The surface covered by the binder was a largely hydrophobic patch of strand and helix, bordered by loops with exposed backbone. It belonged to a Vibrio protein of the glycerol dehydratase reactivase beta/small subunit family, and the binder was a 77-residue minibinder. All structures and binding changes here were computed from predicted interfaces, not measured.

Target sequence: MNLFVDNKPSIHIRYNSSEFPSEWQEVLFGIEEESIPFQLEEIANQELISQAYEASQLSALSVGIACTEQEMVIHQKNLPEEAPLFTANTRTIHNSAALRALGNNAARLVKGIPFKNTFDQTGE

Starting binder: DDNVIFSATNYIKVLKALAKLFRKVKEDLKKGDEDLAPAKERIQNIIDLFIKLIRMVFGKDITEEEAYEELEEYANQ

Predicted complex (target, then binder):
């Protein structure tokens, strides 16, 4: 069963819809801006935490993402399954810059460099 | 700006969850539930992730020894 597992190193992104939700397009631009490759996979399962965790296990870059049109979960291979690193909801994130920053930070999780935005202001 | 979901409080919850996993792996090794080499690799991966998250969230570089101590402290909470 190695036909679908031997992909190039990339962040694995799973989405539960017929097309990747346009609501999260800026996230993809943010990842690309940081020069980290990603791959997209349509899924039927709505369990986003489990799907993001599984994606992180399969990703050679150890980062997995799962989303619906309303919610996105970003996970890391070595975290406990029930403790994803980030969650985002379209009710709380509408701003293109904030969505771009979310994508930047998923890529920065791969690189191991400081997150952009509010953590420098609040995480002292 | 007001739509940013990153906060220090959320990261503390994630770090505590990681520390609890750290303790569980050590306890499973102590009970003989896991082989030594795979358990050491899991422990090292947890330590490496903790160091990475501290750098990414707090802008602070810590040693493996410091990370080990911090993980044990969080696990005892």

The binder met the target with its N-terminal loop and first two helices. Each step mutated the best design so far, the incumbent.

The first step was p.Leu53Tyr, in helix 2, where the leucine rested against target Leu85. The mutation yielded a far looser predicted binder. The model could no longer place the binder with confidence, so my inference is only that the site had no room for a long, rigid ring.

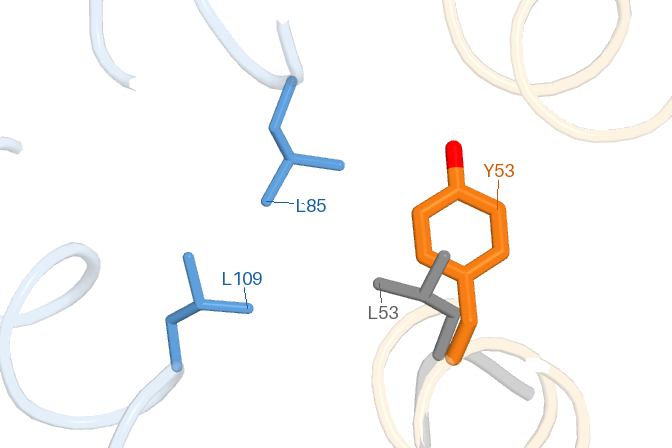
Binder mutation p.Leu53Tyr, with the old side chain gray, the new one orange, and target Leu85 and Leu109 blue. Each close-up shows one of several predicted models, with close polar atoms joined by dashes; only those that persist from model to model count as bonds in the text.

Further along helix 2, p.Met56Tyr replaced a methionine that lay against target Leu109, Gly112, Ile113 and Phe115 and shared a main-chain hydrogen bond with Phe115. Predicted binding worsened sharply. Tyrosine kept those neighbours and bonded to the backbone of target Leu109, but the main-chain bond was gone and binder Val57 came away from Phe115. The ring probably held the two backbones apart.

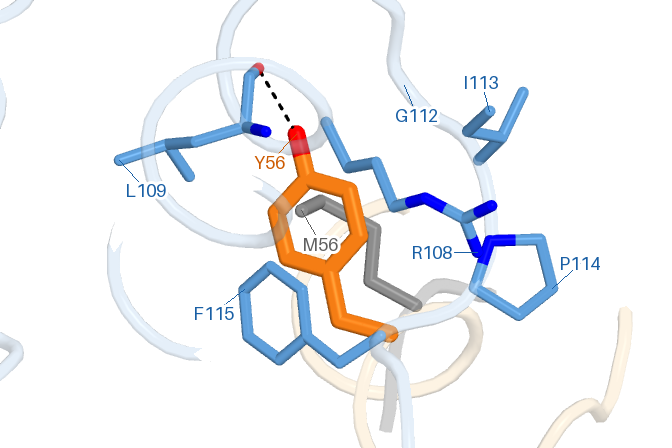
Binder mutation p.Met56Tyr beside target Leu109, Gly112, Ile113 and Phe115.

With p.Ile46Asn, the change fell on a helix 2 residue that only grazed target Asn78. The computed effect, judged against the incumbent, was a large reduction in binding. No reliable arrangement of the complex emerged. So faint a contact hardly explains that; the isoleucine may instead have supported the binder's own core, where a polar amide would fit poorly.

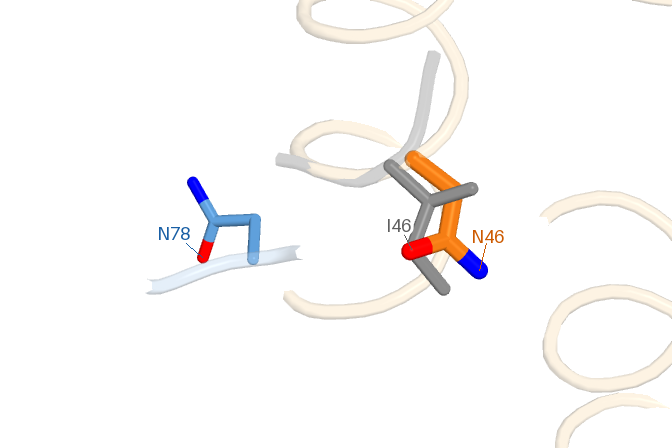
Binder mutation p.Ile46Asn near target Asn78.

In helix 1, p.Ala17Val enlarged an alanine just within reach of target Pro80 and Ala83. The calculation suggested much poorer binding. Valine made fuller contact with both residues, so more contact was no guarantee of a gain. Its branching close to the backbone may have strained the helix or shifted its seating.

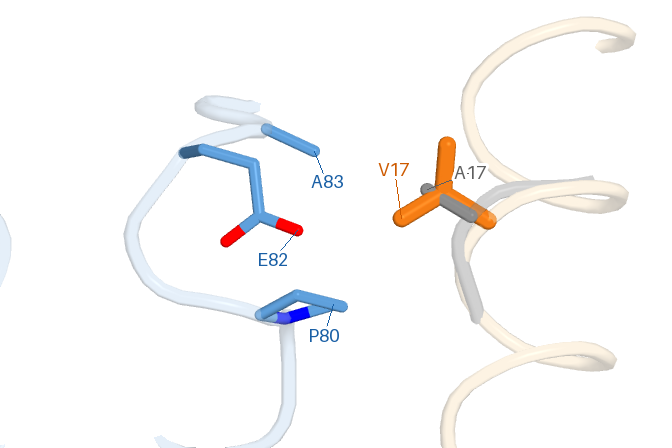
Binder mutation p.Ala17Val with target Pro80, Glu82 and Ala83.

The pair p.Asp2Glu + p.Leu21Arg altered a loop aspartate that brushed target Thr92 and a helix 1 leucine that leaned on target Pro80. Together they yielded a looser binder in the model. Glu2 found no lasting partner, while Arg21 stayed on Pro80 and hydrogen-bonded to the backbone of target Leu79. A charge beside those nonpolar residues may have cost more than the bond returned, though neither mutation was tested alone.

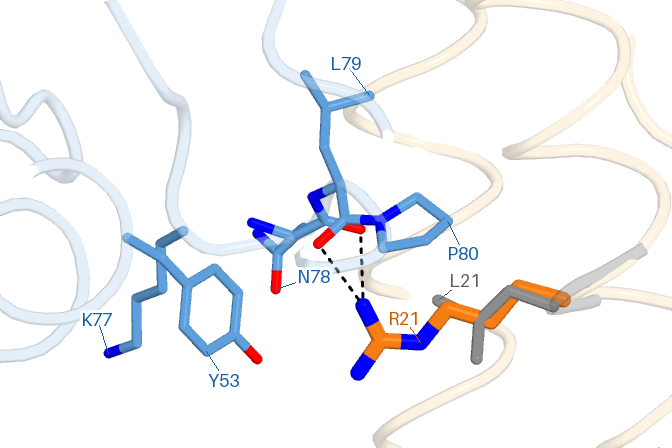
Binder mutation p.Leu21Arg beside target Asn78, Leu79 and Pro80.

Next, p.Asn3Gln lengthened a loop residue that sat against target Thr92. Predicted binding held, and the incumbent stayed. Glutamine made no persistent contact with the target, which suggested that the touch on Thr92 was worth little.

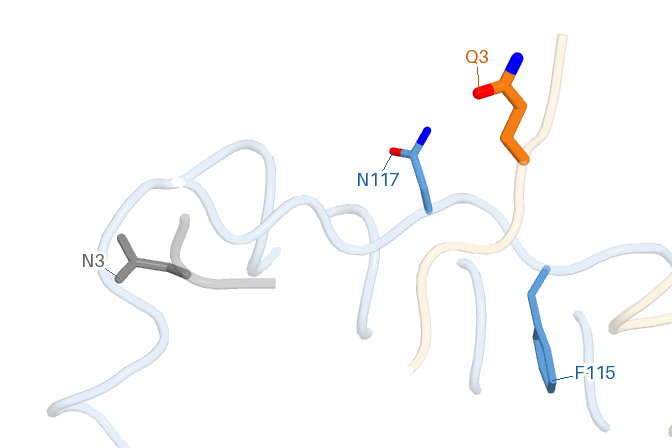
Binder mutation p.Asn3Gln, with the old binder overlaid on the new pose, and target Phe115 and Asn117.

In p.Asn3Gly + p.Asn45His, that same neighbour of target Thr92 changed along with a helix 2 asparagine lying against target Asn78. The effect on modelled binding was a reduction. Both new residues only skimmed their former partners. A floppier loop or a poorer fit at Asn78 could have been responsible.

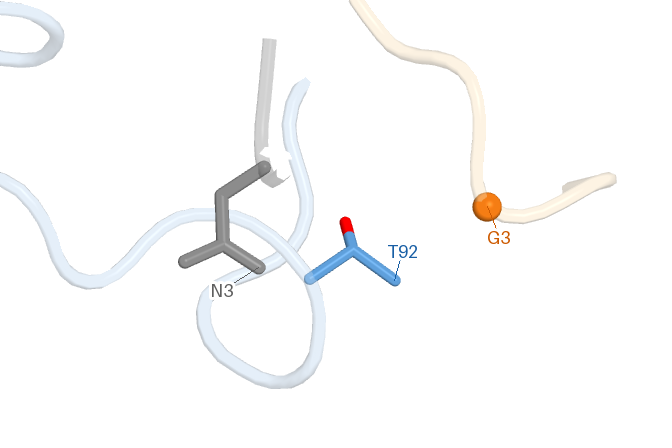
Binder mutation p.Asn3Gly near target Thr92, with the old binder overlaid on the new pose.

The mutation p.Tyr11Leu removed a helix 1 ring that nestled among target Leu85, Phe86 and Phe115. Evaluating it suggested essentially unchanged binding, and it was not kept. Leucine had no stable hold on the target, but binder Ile5 picked up target Leu102, which may have offset the loss.

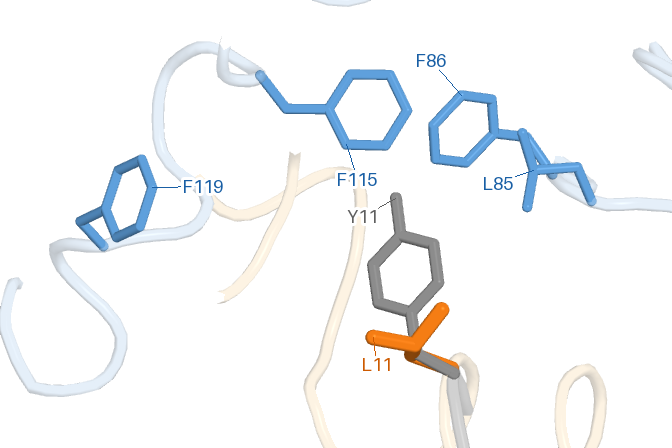
Binder mutation p.Tyr11Leu with target Leu85, Phe86, Phe115 and Phe119.

Then p.Leu21Val + p.Asn45Tyr changed the residues resting on target Pro80 and Asn78, respectively. This yielded a much looser predicted binder, whose position on the target was uncertain. Shortening one side chain while enlarging the other plausibly spoiled the fit around that target loop, but their shares could not be separated.

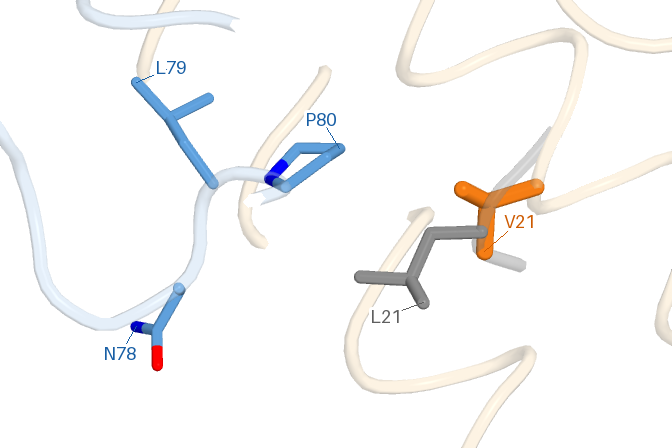
Binder mutation p.Leu21Val beside target Asn78, Leu79 and Pro80.

In helix 2, p.Leu49Ala trimmed a leucine that spanned target Gln76, Asn78 and Leu79. Binding worsened in the model. Alanine retained just a glancing contact with Asn78, so the leucine's reach was probably needed to fill this part of the interface.

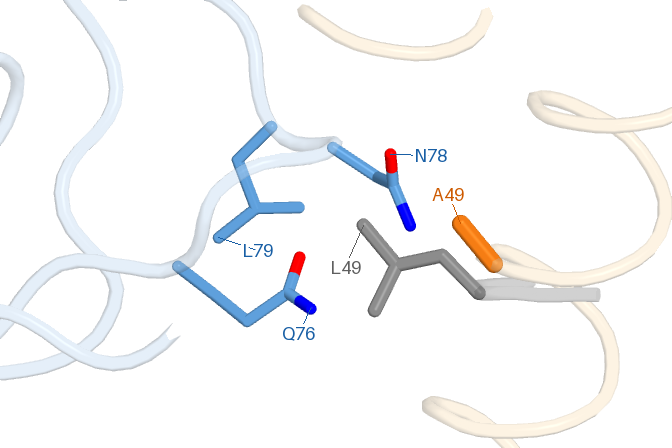
Binder mutation p.Leu49Ala with target Gln76, Asn78 and Leu79.

Back in the N-terminal loop, p.Val4Asn replaced a valine with no regular target partner. The predicted effect on binding was an improvement, and this design became the incumbent. Asparagine had no regular partner either, but binder Phe6 gained target Ala101, while binder Leu53 left target Leu85. The benefit looked indirect: asparagine tolerates backbone angles that valine resists, and may have let the loop settle differently.

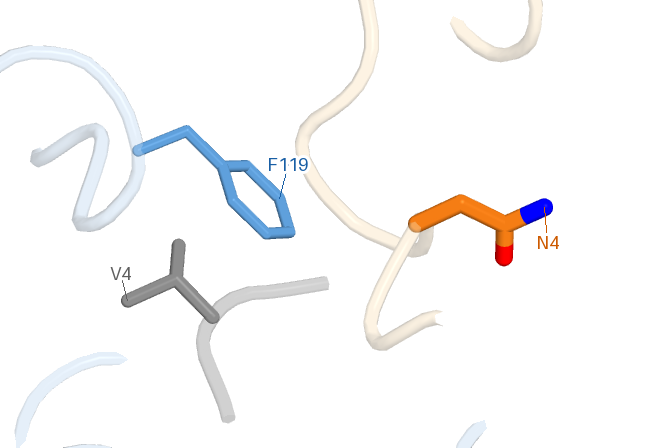
Binder mutation p.Val4Asn near target Phe119, with the old binder overlaid on the new pose.

On that background, p.Ile5Pro changed the adjacent loop residue, which by then lay against target Ala88 and Leu102. The calculation suggested better binding, and proline was carried forward with Asn4. It sat on target Phe86, and binder Leu53 regained target Leu85. Proline pairs well with aromatic rings and restricts the backbone, so it may have both fitted the surface and steadied the loop.

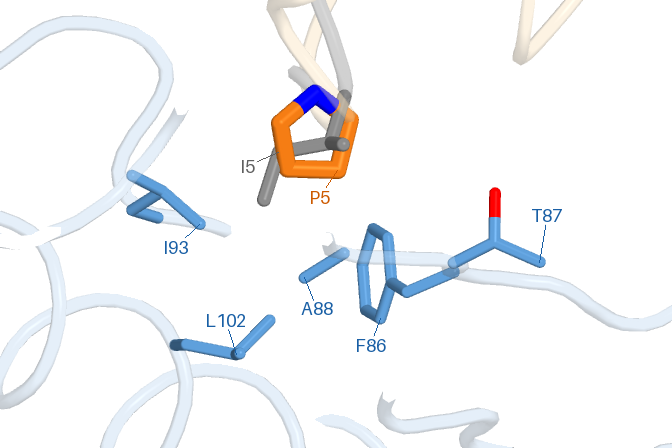
Binder mutation p.Ile5Pro among target Phe86, Ala88, Ile93 and Leu102.

The mutation p.Leu18Gln put an amide in helix 1, where leucine touched target Leu79. It yielded a binder predicted to be far looser. Glutamine still touched Leu79, so the contacts alone did not explain the drop. I suspect a penalty for burying a polar group without a hydrogen-bond partner.

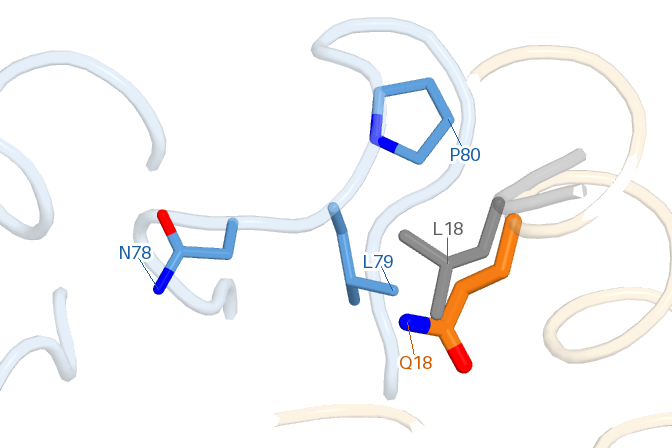
Binder mutation p.Leu18Gln beside target Asn78, Leu79 and Pro80.

In p.Glu34Met + p.Met56Gln, the loop glutamate had no settled target contact, while the methionine lay among target Leu109, Gly112, Ile113 and Phe115. Predicted binding improved, and both mutations entered the incumbent. Gln56 kept the main-chain bond to Phe115 and added hydrogen bonds to the backbone of target Arg108 and Ile113. Binder Leu53 gained target Phe115, although binder Lys52 lost a bond to the backbone of target Val110. A slender side chain with an amide tip seemed well matched to this exposed backbone. Met34 still did not engage the target, but it was never tested separately, so the credit belongs to the pair.

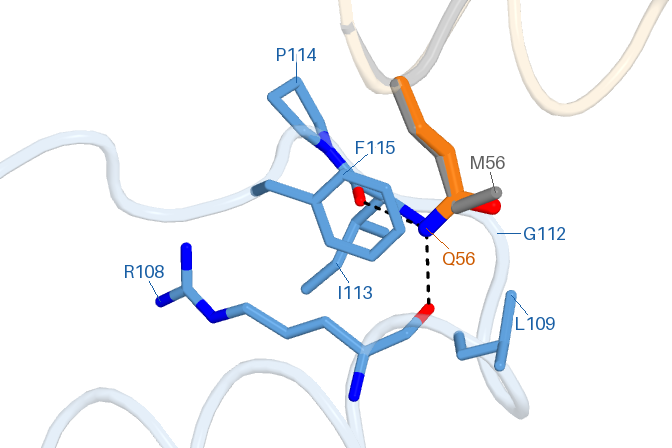
Binder mutation p.Met56Gln with target Arg108, Gly112, Ile113 and Phe115.

With p.Tyr11Val, the ring against target Leu85, Phe86 and Phe115 was removed again. The computed effect, relative to the new incumbent, was a reduction in binding. Valine lost those contacts, but so had leucine without penalty, so that was not the whole explanation. Valine is less comfortable in a helix, no compensating contact appeared, and the surrounding design had changed; any of these could have mattered.

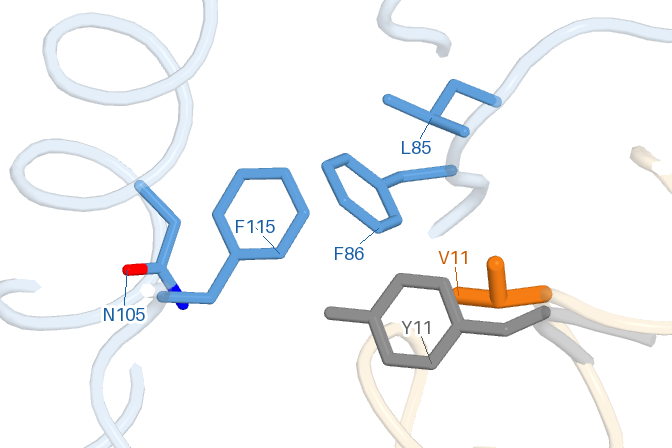
Binder mutation p.Tyr11Val with target Leu85, Phe86, Asn105 and Phe115.

Next, p.Gln56Tyr replaced the glutamine bonded to the backbone of target Arg108, Ile113 and Phe115. The model suggested much poorer binding. Tyrosine occupied the site but made none of those bonds, and binder Pro5, Phe6 and Leu53 lost target Phe119, Ala101 and Phe115, respectively. As with the earlier tyrosine here, the ring seemed to wedge the interface open.

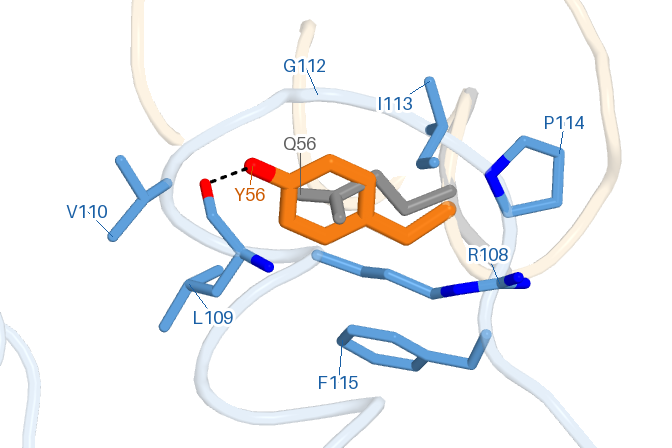
Binder mutation p.Gln56Tyr beside target Arg108, Leu109, Ile113 and Phe115.

The pair p.Ala17Gly + p.Leu53Val shrank an alanine at the edge of target Pro80 and Ala83 and a leucine now resting on target Phe115. It yielded a looser predicted binder. Gly17 merely brushed Pro80, Val53 fell short of any lasting contact, and binder Pro5 slipped off target Phe86. Lost packing and less stable helices were both plausible causes, with neither mutation isolated.

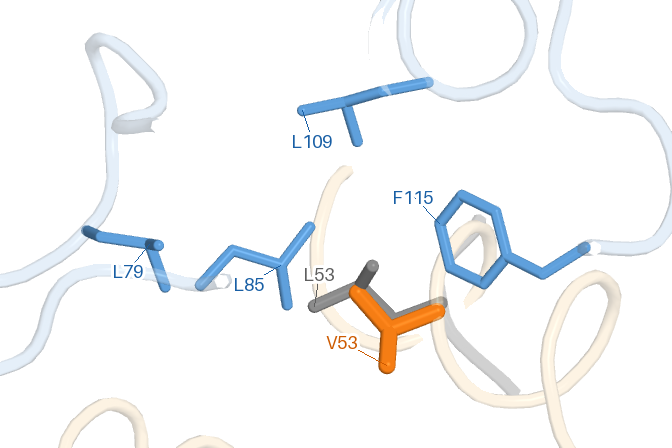
Binder mutation p.Leu53Val among target Leu79, Leu85, Leu109 and Phe115.

In p.Leu49Ser + p.Gln56Ile, the leucine covering target Gln76, Asn78 and Leu79 changed together with the glutamine bonded to target Arg108 and Ile113. Modelled binding worsened greatly. Ser49 scarcely reached Asn78. Ile56 kept its packing and the main-chain bond to target Phe115, but lost the bonds to Arg108 and Ile113. Binder Asn45, Lys52 and Leu53 also shed contacts, suggesting that the two mutations together loosened much of helix 2 from the target.

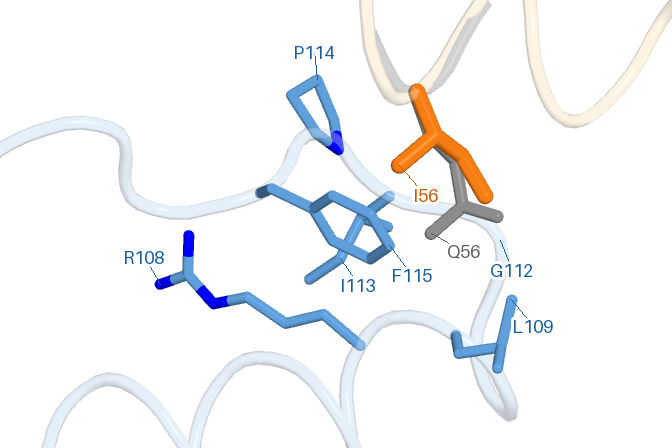
Binder mutation p.Gln56Ile with target Arg108, Leu109, Ile113 and Phe115.

The best design overall carried p.Val4Asn + p.Ile5Pro + p.Glu34Met + p.Met56Gln. It was predicted to bind far better than the starting design, with a confidently modelled interface.

Final binder: DDNNPFSATNYIKVLKALAKLFRKVKEDLKKGDMDLAPAKERIQNIIDLFIKLIRQVFGKDITEEEAYEELEEYANQ

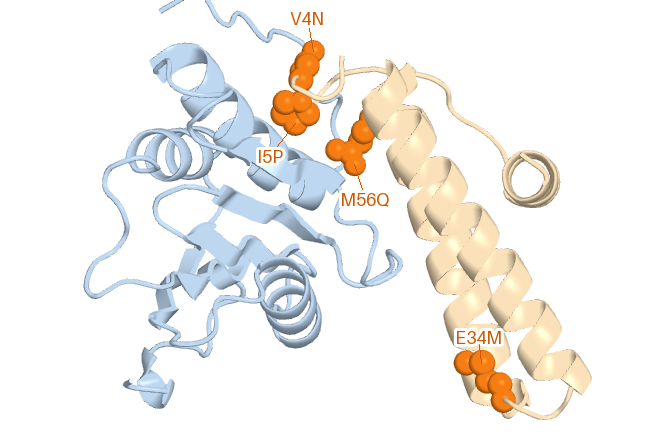
The whole final complex, with the target pale blue, the binder pale orange and the side chains that differ from the start as orange spheres.

In the binder's N-terminal loop, the predictions favored asparagine at 4 and proline at 5 over branched hydrophobic residues. In the final model Asn4 reached target Phe119, Pro5 lay on target Phe86, Ile93 and Phe119, and binder Phe6 spread across target Phe86, Ala101, Leu102, Asn105 and Phe119. In helix 1 they favored a small alanine at 17 and leucines at 18 and 21, facing target Leu79 and Pro80. Tyrosine suited position 11, with leucine an equal in the starting design. Binder Asn10 bonded to the backbone of target Leu85 and binder Val14 covered target Leu79 and Leu85, though these two, like Phe6, were never varied.

In helix 2 the predictions favored isoleucine at 46, leucine at 49 against target Gln76, Asn78 and Leu79, and leucine at 53 against target Phe115. At 56 they favored a slim, flexible side chain, best of all a glutamine, introduced alongside Met34, that could hydrogen-bond to the target backbone. They disfavored tyrosine at 53 or 56, valine at 11 or 17, polar amides at 18 or 46, and a shortened side chain at 49.